The target is a bacterial valyl-tRNA synthetase, possibly represented by a single domain.

Target sequence: MDITPLIPEDRQVIDSYGPGRFQIAGITYTGPVLVFPNAVLSWDVAESDDVFSALDPATLGAISAANPAIEVLLLGTGAKTEFVRPSLKASIKQSIGLTPDAMETGAACRTYNILLAEGRRVAAAMMPV

Starting minibinder sequence: MKYSIKEMGERARELYEAGEISEELYKFFIKYLSYNDNGSDELFSEEEFLRHLYILYIIKFRR

The two are predicted to dock like this:
């Protein structure tokens, strides 16, 4: 039986996640991450209960600078879905040109992977669980 | 009621067979569930299940 090659070998697929960490394309990252099809960066935000009440959209600047341009931005809110105010989503859209889709981090990992496998230009900005 | 990943798949099949979601959404959701099975003690409420399905519908089919 073959493992079907769904994602090109150079793409950053999310292998697993757990408390405080992600495994992405075989590499372990701790803390908040920005995940792109071709790169993983640290996301410069505090791991706190209130991160989404006062998030600075400038921390997402790498999303707008991506080449090729990102078409879908996922926002992973940690172990539980957190409310992301419409005003914050509007501020992010104003800053980087994309409205994020917010969801709990496990869902964001799965959504990122399936969109990546479909060839979509997806990025994920995620708090760890 | 709480669901495992496997049980969410079974519930989605029931919705598809009842005509409540399309074949395309059902197949997409099953593929989505196949990712990141991280030792699988994770359980989901009915509300979480429906939210996952709704978000995927919006993201996949909104365009």

All structures and effects described here are computed, and none has been checked by experiment.

Round 1 applies R62Y near the end of the binder's third helix, where the arginine has no lasting contact with the target. The predicted effect is positive, and the variant becomes the template, the leading design on which further changes are made. Y62 does not engage the target either, but its neighbor R63 gains a backbone hydrogen bond to target R120. The benefit may therefore be indirect, through the positioning of the binder's C-terminus.

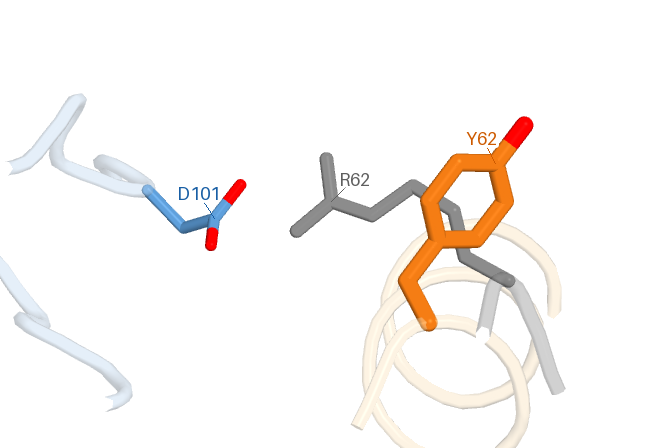
R62Y near target D101, with the old side chain in gray, the new one in orange and the target in blue. These views use one predicted model apiece and draw its polar contacts as dashes; the text follows the consensus of the predictions, so the two can differ.

Round 2 tests I59V in helix 3, where the isoleucine rests against target D101, T111 and L115. The calculation strongly disfavors the change. No reliable bound arrangement emerges, which suggests that this template depends on a close fit here and cannot spare even one carbon.

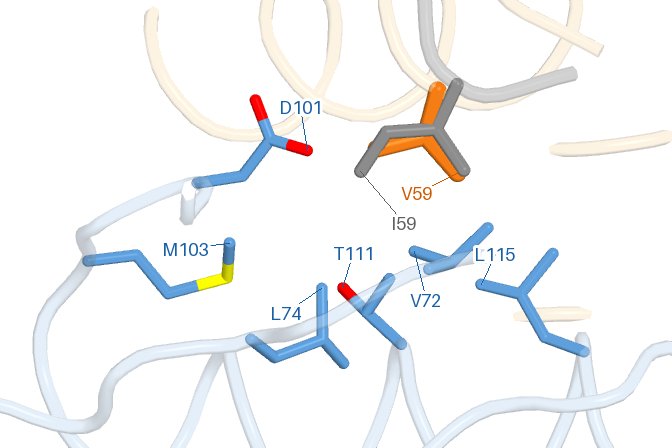
I59V among target V72, L74, D101, M103, T111 and L115.

Round 3 combines F28R+H52K. F28, in helix 2, lies against target I114 and E118, while H52, in helix 3, hydrogen-bonds to target E104 and touches A107. Predicted affinity decreases sharply, and the binder cannot be placed with confidence. Both new cations sit where acidic partners were within reach, but any attraction apparently fails to make up for the lost rings. The two effects cannot be separated.

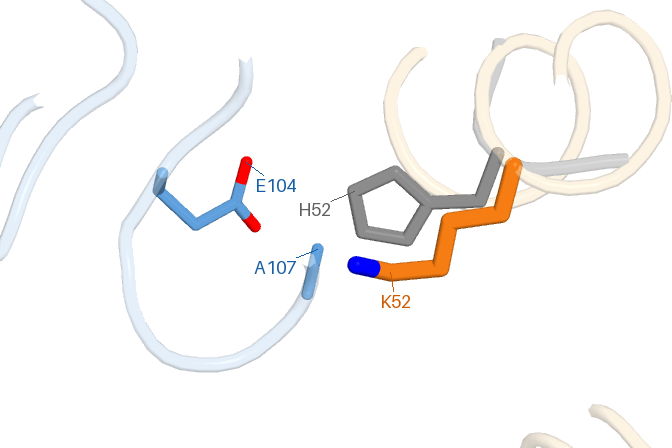
H52K beside target E104 and A107, with the variant superimposed on the template's pose.

In round 4, Y32L replaces a helix 2 tyrosine that leans on target R110 and T111. The change is computed to be highly unfavorable and leaves the binding mode uncertain. Leucine is hydrophobic but lacks the reach, flat ring and hydroxyl of tyrosine, any of which may be needed at this partly polar site.

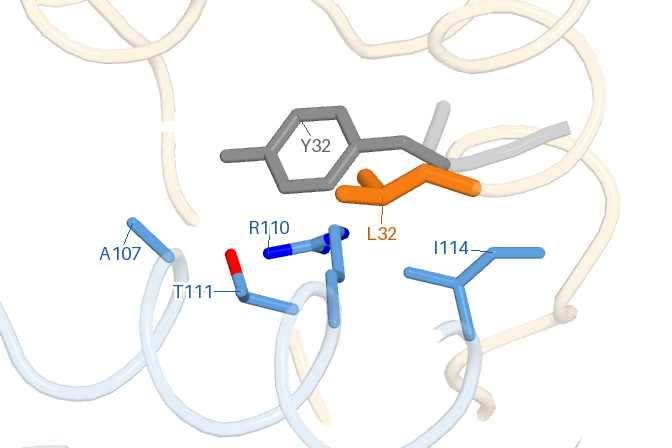
Y32L with target A107, R110, T111 and I114.

Round 5 introduces F49V+H52Q, both in helix 3. F49 has no persistent partner on the target, and H52 contacts target E104 and A107. Predicted affinity increases substantially, and both changes enter the template. Q52 preserves the hydrogen bond to E104 and the packing with A107 while adding a hydrogen bond to target R110. V49 remains out of contact, and binder N36 loses its contacts with target Y17 and the R110 backbone. A flexible amide that both donates and accepts hydrogen bonds plausibly suits a site between an acid and a base, although F49V may share the credit.

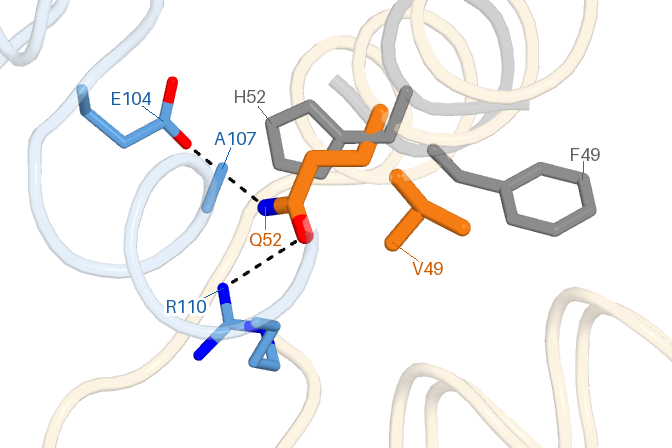
F49V+H52Q with target E104, A107 and R110.

Round 6 makes the changes F44I+L56F. F44, in the loop before helix 3, grazes target E104 and R110, and L56, within that helix, only just reaches target T111 and I114. The predicted effect is strongly negative, with no well-defined complex. A larger residue at 56 could crowd the target helix, or the loop could need its ring at 44; the pair does not distinguish these explanations.

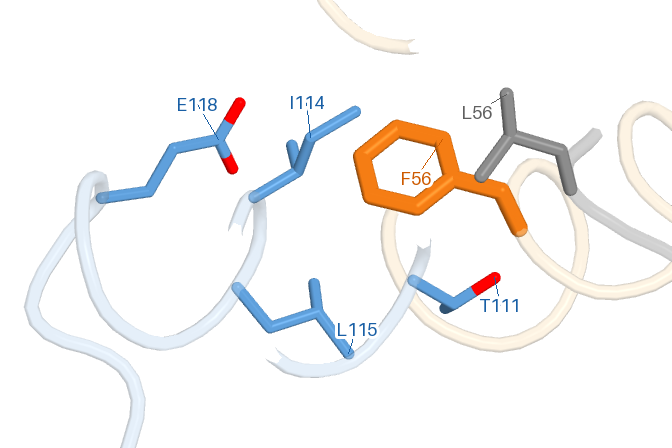
L56F facing target T111, I114, L115 and E118.

Round 7 alters helix 2 with Y32W+N36D. In the current template, Y32 hydrogen-bonds to target R110 and packs with R110, T111 and I114, while N36 touches R110 and hydrogen-bonds to target N113. The pair is heavily disfavored by the calculation. W32 reaches target A107 and hydrogen-bonds to T111, and D36 forms a salt bridge with R110, but the original hydrogen bonds disappear. Binder Q52 also loses A107 and R110, and binder I59 loses T111. The new interactions seem to come at the expense of helix 3, though neither change can be blamed alone.

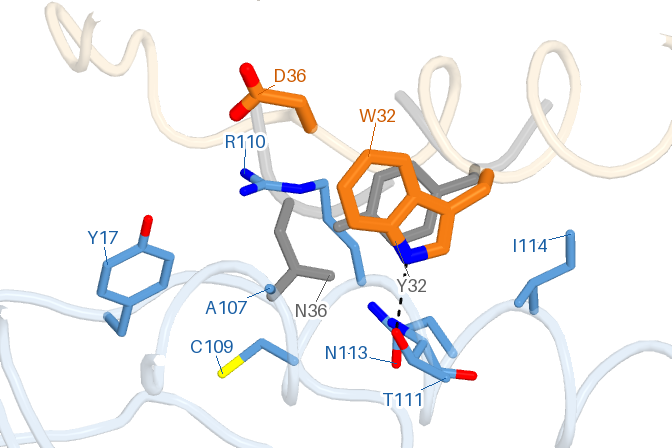
Y32W+N36D amid target Y17, A107, C109, R110, T111, N113 and I114.

Round 8 examines E42L, at a loop glutamate in marginal contact with target Y17. Predicted affinity decreases. The leucine merely brushes target Y17 and R110, while binder I59 and R63 lose their packing with target T111 and D101, respectively. An acidic group is probably a better neighbor for the positive R110 than a hydrocarbon is.

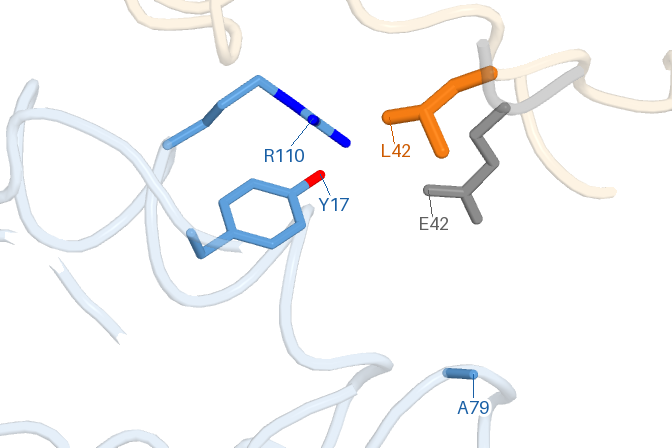
E42L near target Y17, A79 and R110.

Round 9 applies F28N to the helix 2 ring that covers target I114 and E118. A large negative effect is predicted. The asparagine hardly reaches either residue, and new packing between binder K60 and E118 does not compensate. A short polar side chain presumably leaves the hydrophobic surface of I114 poorly covered.

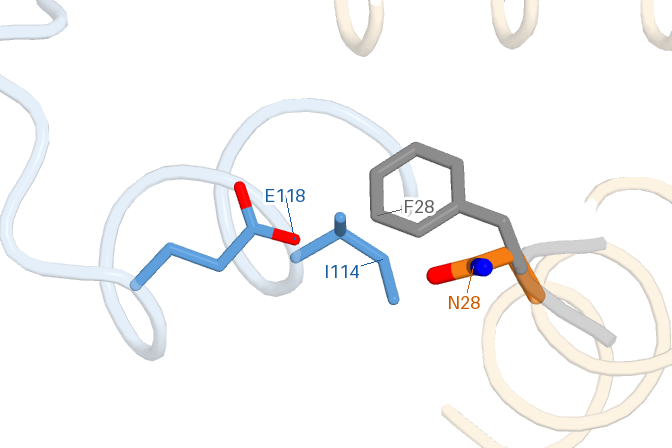
F28N opposite target I114 and E118.

In round 10, N38K replaces a loop asparagine that sits against target S16 and Y17 and hydrogen-bonds to the latter. The calculation is essentially indifferent, and the template keeps N38. The lysine finds no stable partner, implying that the asparagine's contacts with this target strand add little overall.

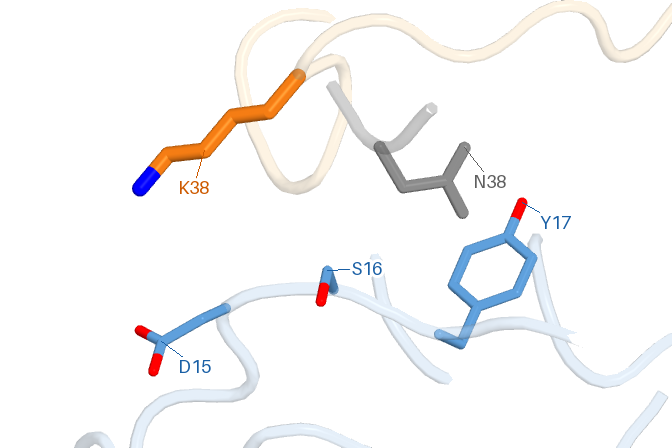
N38K beside target D15, S16 and Y17.

Round 11 tests I59A at the helix 3 position that meets target D101, T111 and L115. The change is computed to be very unfavorable, and no dependable placement of the binder results. As with valine in round 2, the likely cause is too little hydrophobic bulk against the target, and alanine removes considerably more.

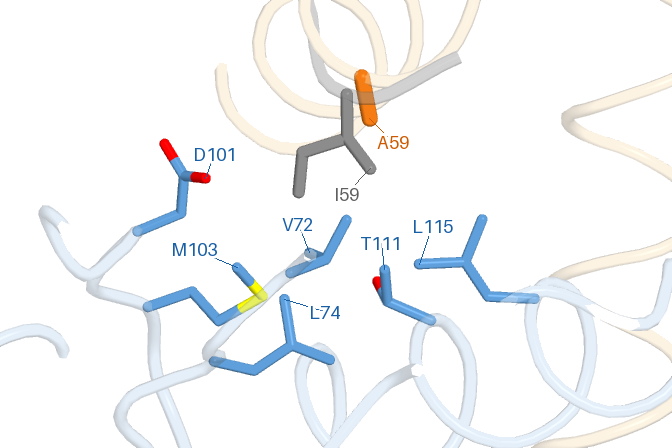
I59A among target V72, L74, D101, M103, T111 and L115, with the variant overlaid on the template's pose.

Round 12 makes Y32H, exchanging the tyrosine that hydrogen-bonds to target R110 and lies across R110, T111 and I114. Predicted affinity decreases markedly. The histidine keeps I114 but leaves R110 and T111 for a hydrogen bond to target E118. Other contacts shift as well: binder K31 trades I114 for a salt bridge with E118, binder N36 and N38 gain hydrogen bonds to the target backbone, and binder Q52 and I59 lose A107 and T111, respectively. An aromatic ring alone thus appears insufficient, and tyrosine's particular length and hydroxyl may set how the binder sits.

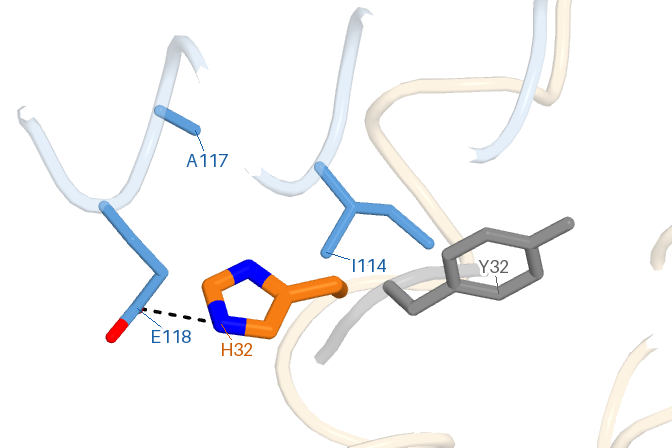
Y32H with target I114, A117 and E118, the template binder being superimposed on the new pose.

Round 13 introduces L50K in helix 3, at a leucine without sustained target contact. The change is strongly favored by the calculation and joins the template. K50 also stays clear of the target. Elsewhere, binder K31 gains a salt bridge with target E118, Y35 moves from target N113 to A117, and N36 recovers its hydrogen bond to the target R110 backbone. Binder Y32 and Q52 lose packing with T111 and A107, respectively. Lysine may better suit a position open to solvent, but the contacts do not clearly explain so large a gain.

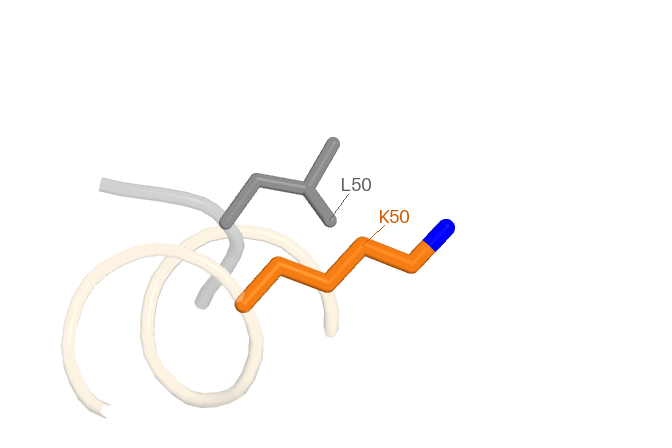
L50K, with no target residue near enough to be shown.

Round 14 tests R63Q at the binder's C-terminus. The arginine packs and forms a salt bridge with target D101, and makes a backbone hydrogen bond to target R120. The predicted effect is negative. Glutamine retains only a glancing contact with D101, binder Q52 loses its hydrogen bond to target R110, and binder I55 parts from target T111. The charge pair probably helps to hold helix 3 in place.

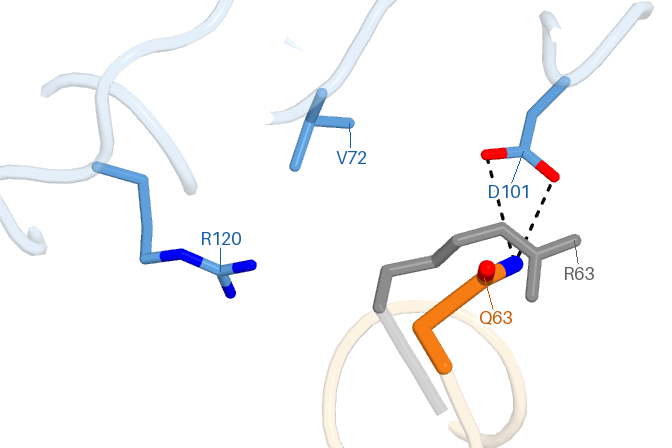
R63Q with target V72, D101 and R120.

Round 15 applies I59V to the present template, in which the isoleucine contacts target D101 and L115. Predicted affinity is about unchanged, and I59 is retained. Valine fits against target T111 and L115 and makes a backbone hydrogen bond to R120. The contrast with round 2 suggests that F49V, H52Q and L50K, acquired in between, together let the interface absorb a small loss of volume.

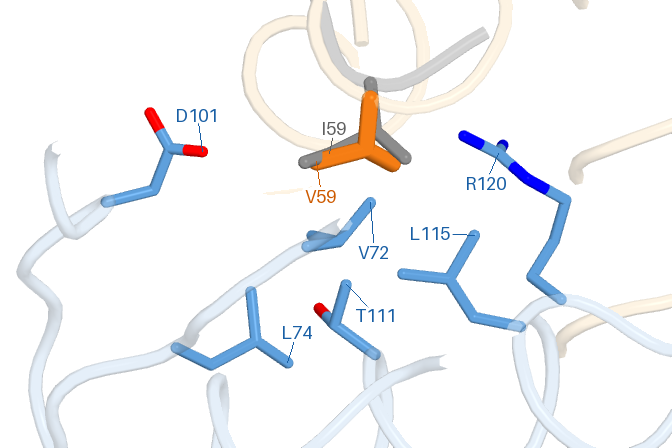
I59V among target V72, L74, D101, T111, L115 and R120.

Round 16 makes I59K at the same site, next to target D101 and L115. The calculation disfavors it by a wide margin and yields no trustworthy bound structure. Although D101 offers a possible charge partner, the surroundings are largely hydrophobic, and burying a lysine there is probably costly.

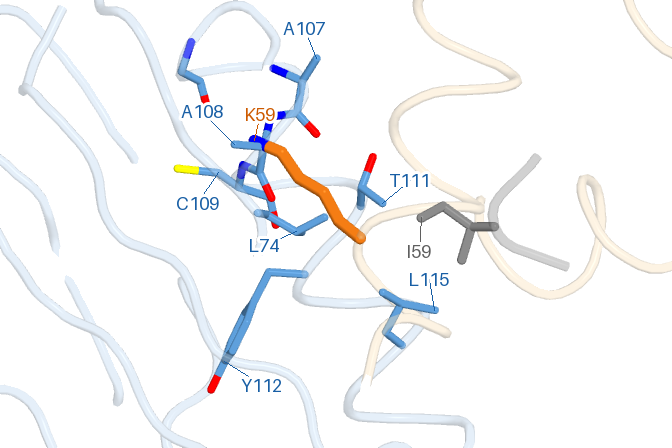
I59K overlaid on the template's pose, with target residues including L74, A108, T111, Y112 and L115.

In round 17, F44Y adds a hydroxyl to the loop phenylalanine, which now rests on target R110. The change is computed to be strongly unfavorable. Y44 still lies against R110, and binder Y35 picks up target I7. However, binder E42 loses its salt bridge with R110 and its packing with target Y17, and binder Q52 loses its hydrogen bond to R110. The hydroxyl may disturb the polar network around this arginine.

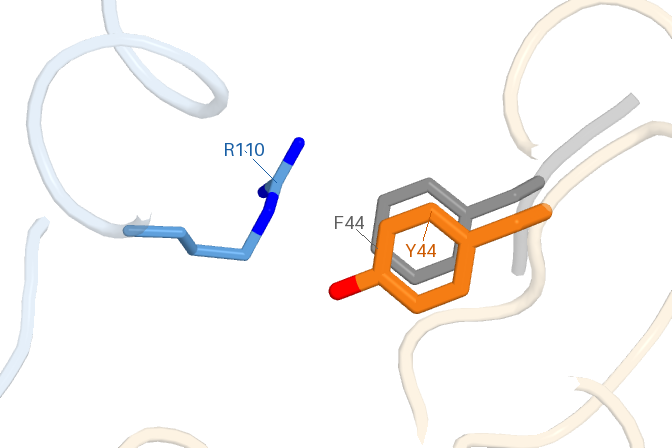
F44Y against target R110.

Round 18 tests F44A, substituting a methyl group for the same side chain beside target R110. Predicted affinity decreases steeply. Alanine makes no lasting target contact, and the contacts gained by binder K31, Y35 and N36 in round 13 vanish. Binder Y32 and L56 instead meet target T111, and Y35 meets N113. Together with F44Y, this points to a need for a large, fully nonpolar ring.

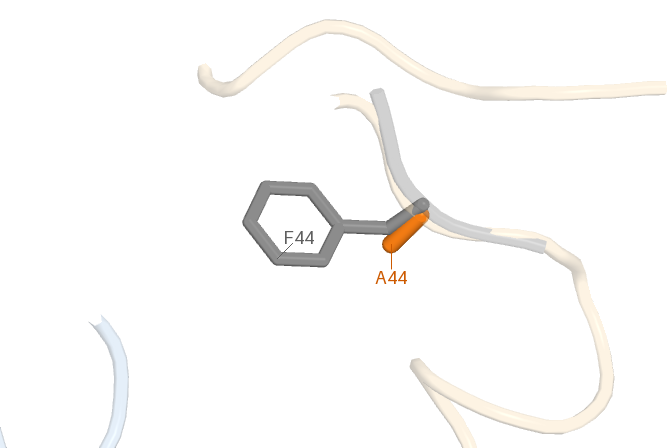
F44A, with the template binder superimposed on the new pose and no target residue close enough to appear.

Round 19 combines F28S+Y35Q in helix 2. F28 contacts target I114 and E118, and Y35 contacts target I114 and A117. The predicted effect is severely negative, and the binder's position becomes uncertain. Removing both rings probably strips much of the cover from I114. Given the result for F28N, F28S might suffice, so the contribution of Y35Q is unresolved.

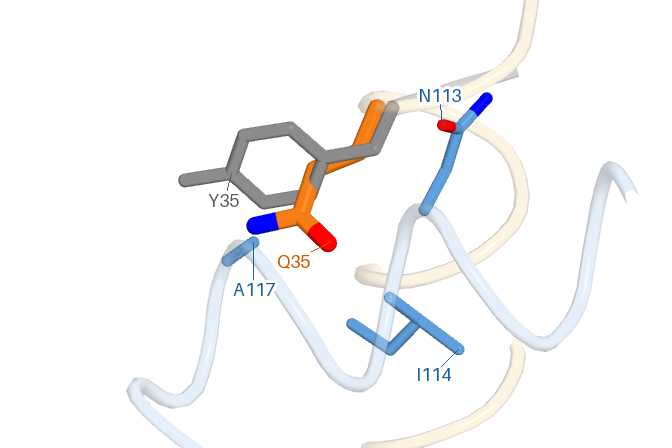
Y35Q near target N113, I114 and A117, with the variant overlaid on the template's pose.

The best design overall is the template from round 13, carrying F49V+L50K+H52Q+R62Y. Its interface is modelled with confidence, and its predicted affinity is much greater than that of the starting design.

Final sequence: MKYSIKEMGERARELYEAGEISEELYKFFIKYLSYNDNGSDELFSEEEVKRQLYILYIIKFYR

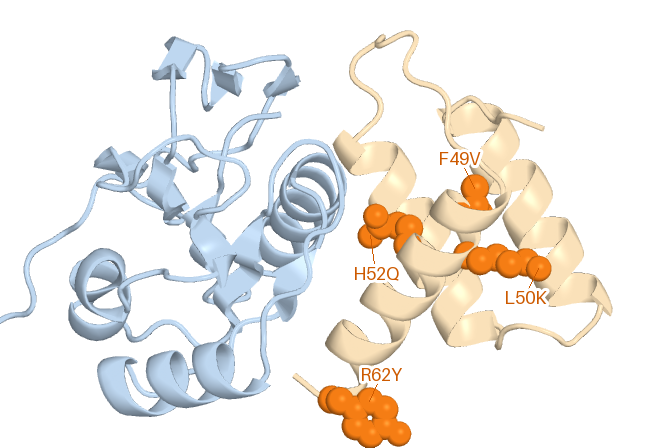
The final complex, with the target in pale blue, the binder in pale orange and the side chains of F49V+L50K+H52Q+R62Y as orange spheres.

The predictions favor a binder that covers the target helix from A107 to E118 with aromatic residues and surrounds target R110 with complementary groups. Binder F28, Y32 and Y35 gather around target I114, with the clearest support for phenylalanine at 28 and tyrosine at 32, while K31 pairs with target E118. Around R110, the preferred binder residues are an acid at 42, phenylalanine at 44 and neutral amides at 36 and 52, although those amides are tested only in paired changes. Farther along, position 59 calls for a branched hydrophobic side chain against target L115, isoleucine being safer than valine, and position 63 for an arginine that pairs with target D101. Lysine at 50 and tyrosine at 62 are favored without contacting the target, whereas position 38 tolerates losing its contacts.

The calculations argue against small or polar replacements at 28, leucine or histidine at 32, alanine or lysine at 59, removing or hydroxylating the ring at 44, and neutralizing the charges at 42 and 63. They also give little reward for new contacts that come at the cost of the existing network around target R110.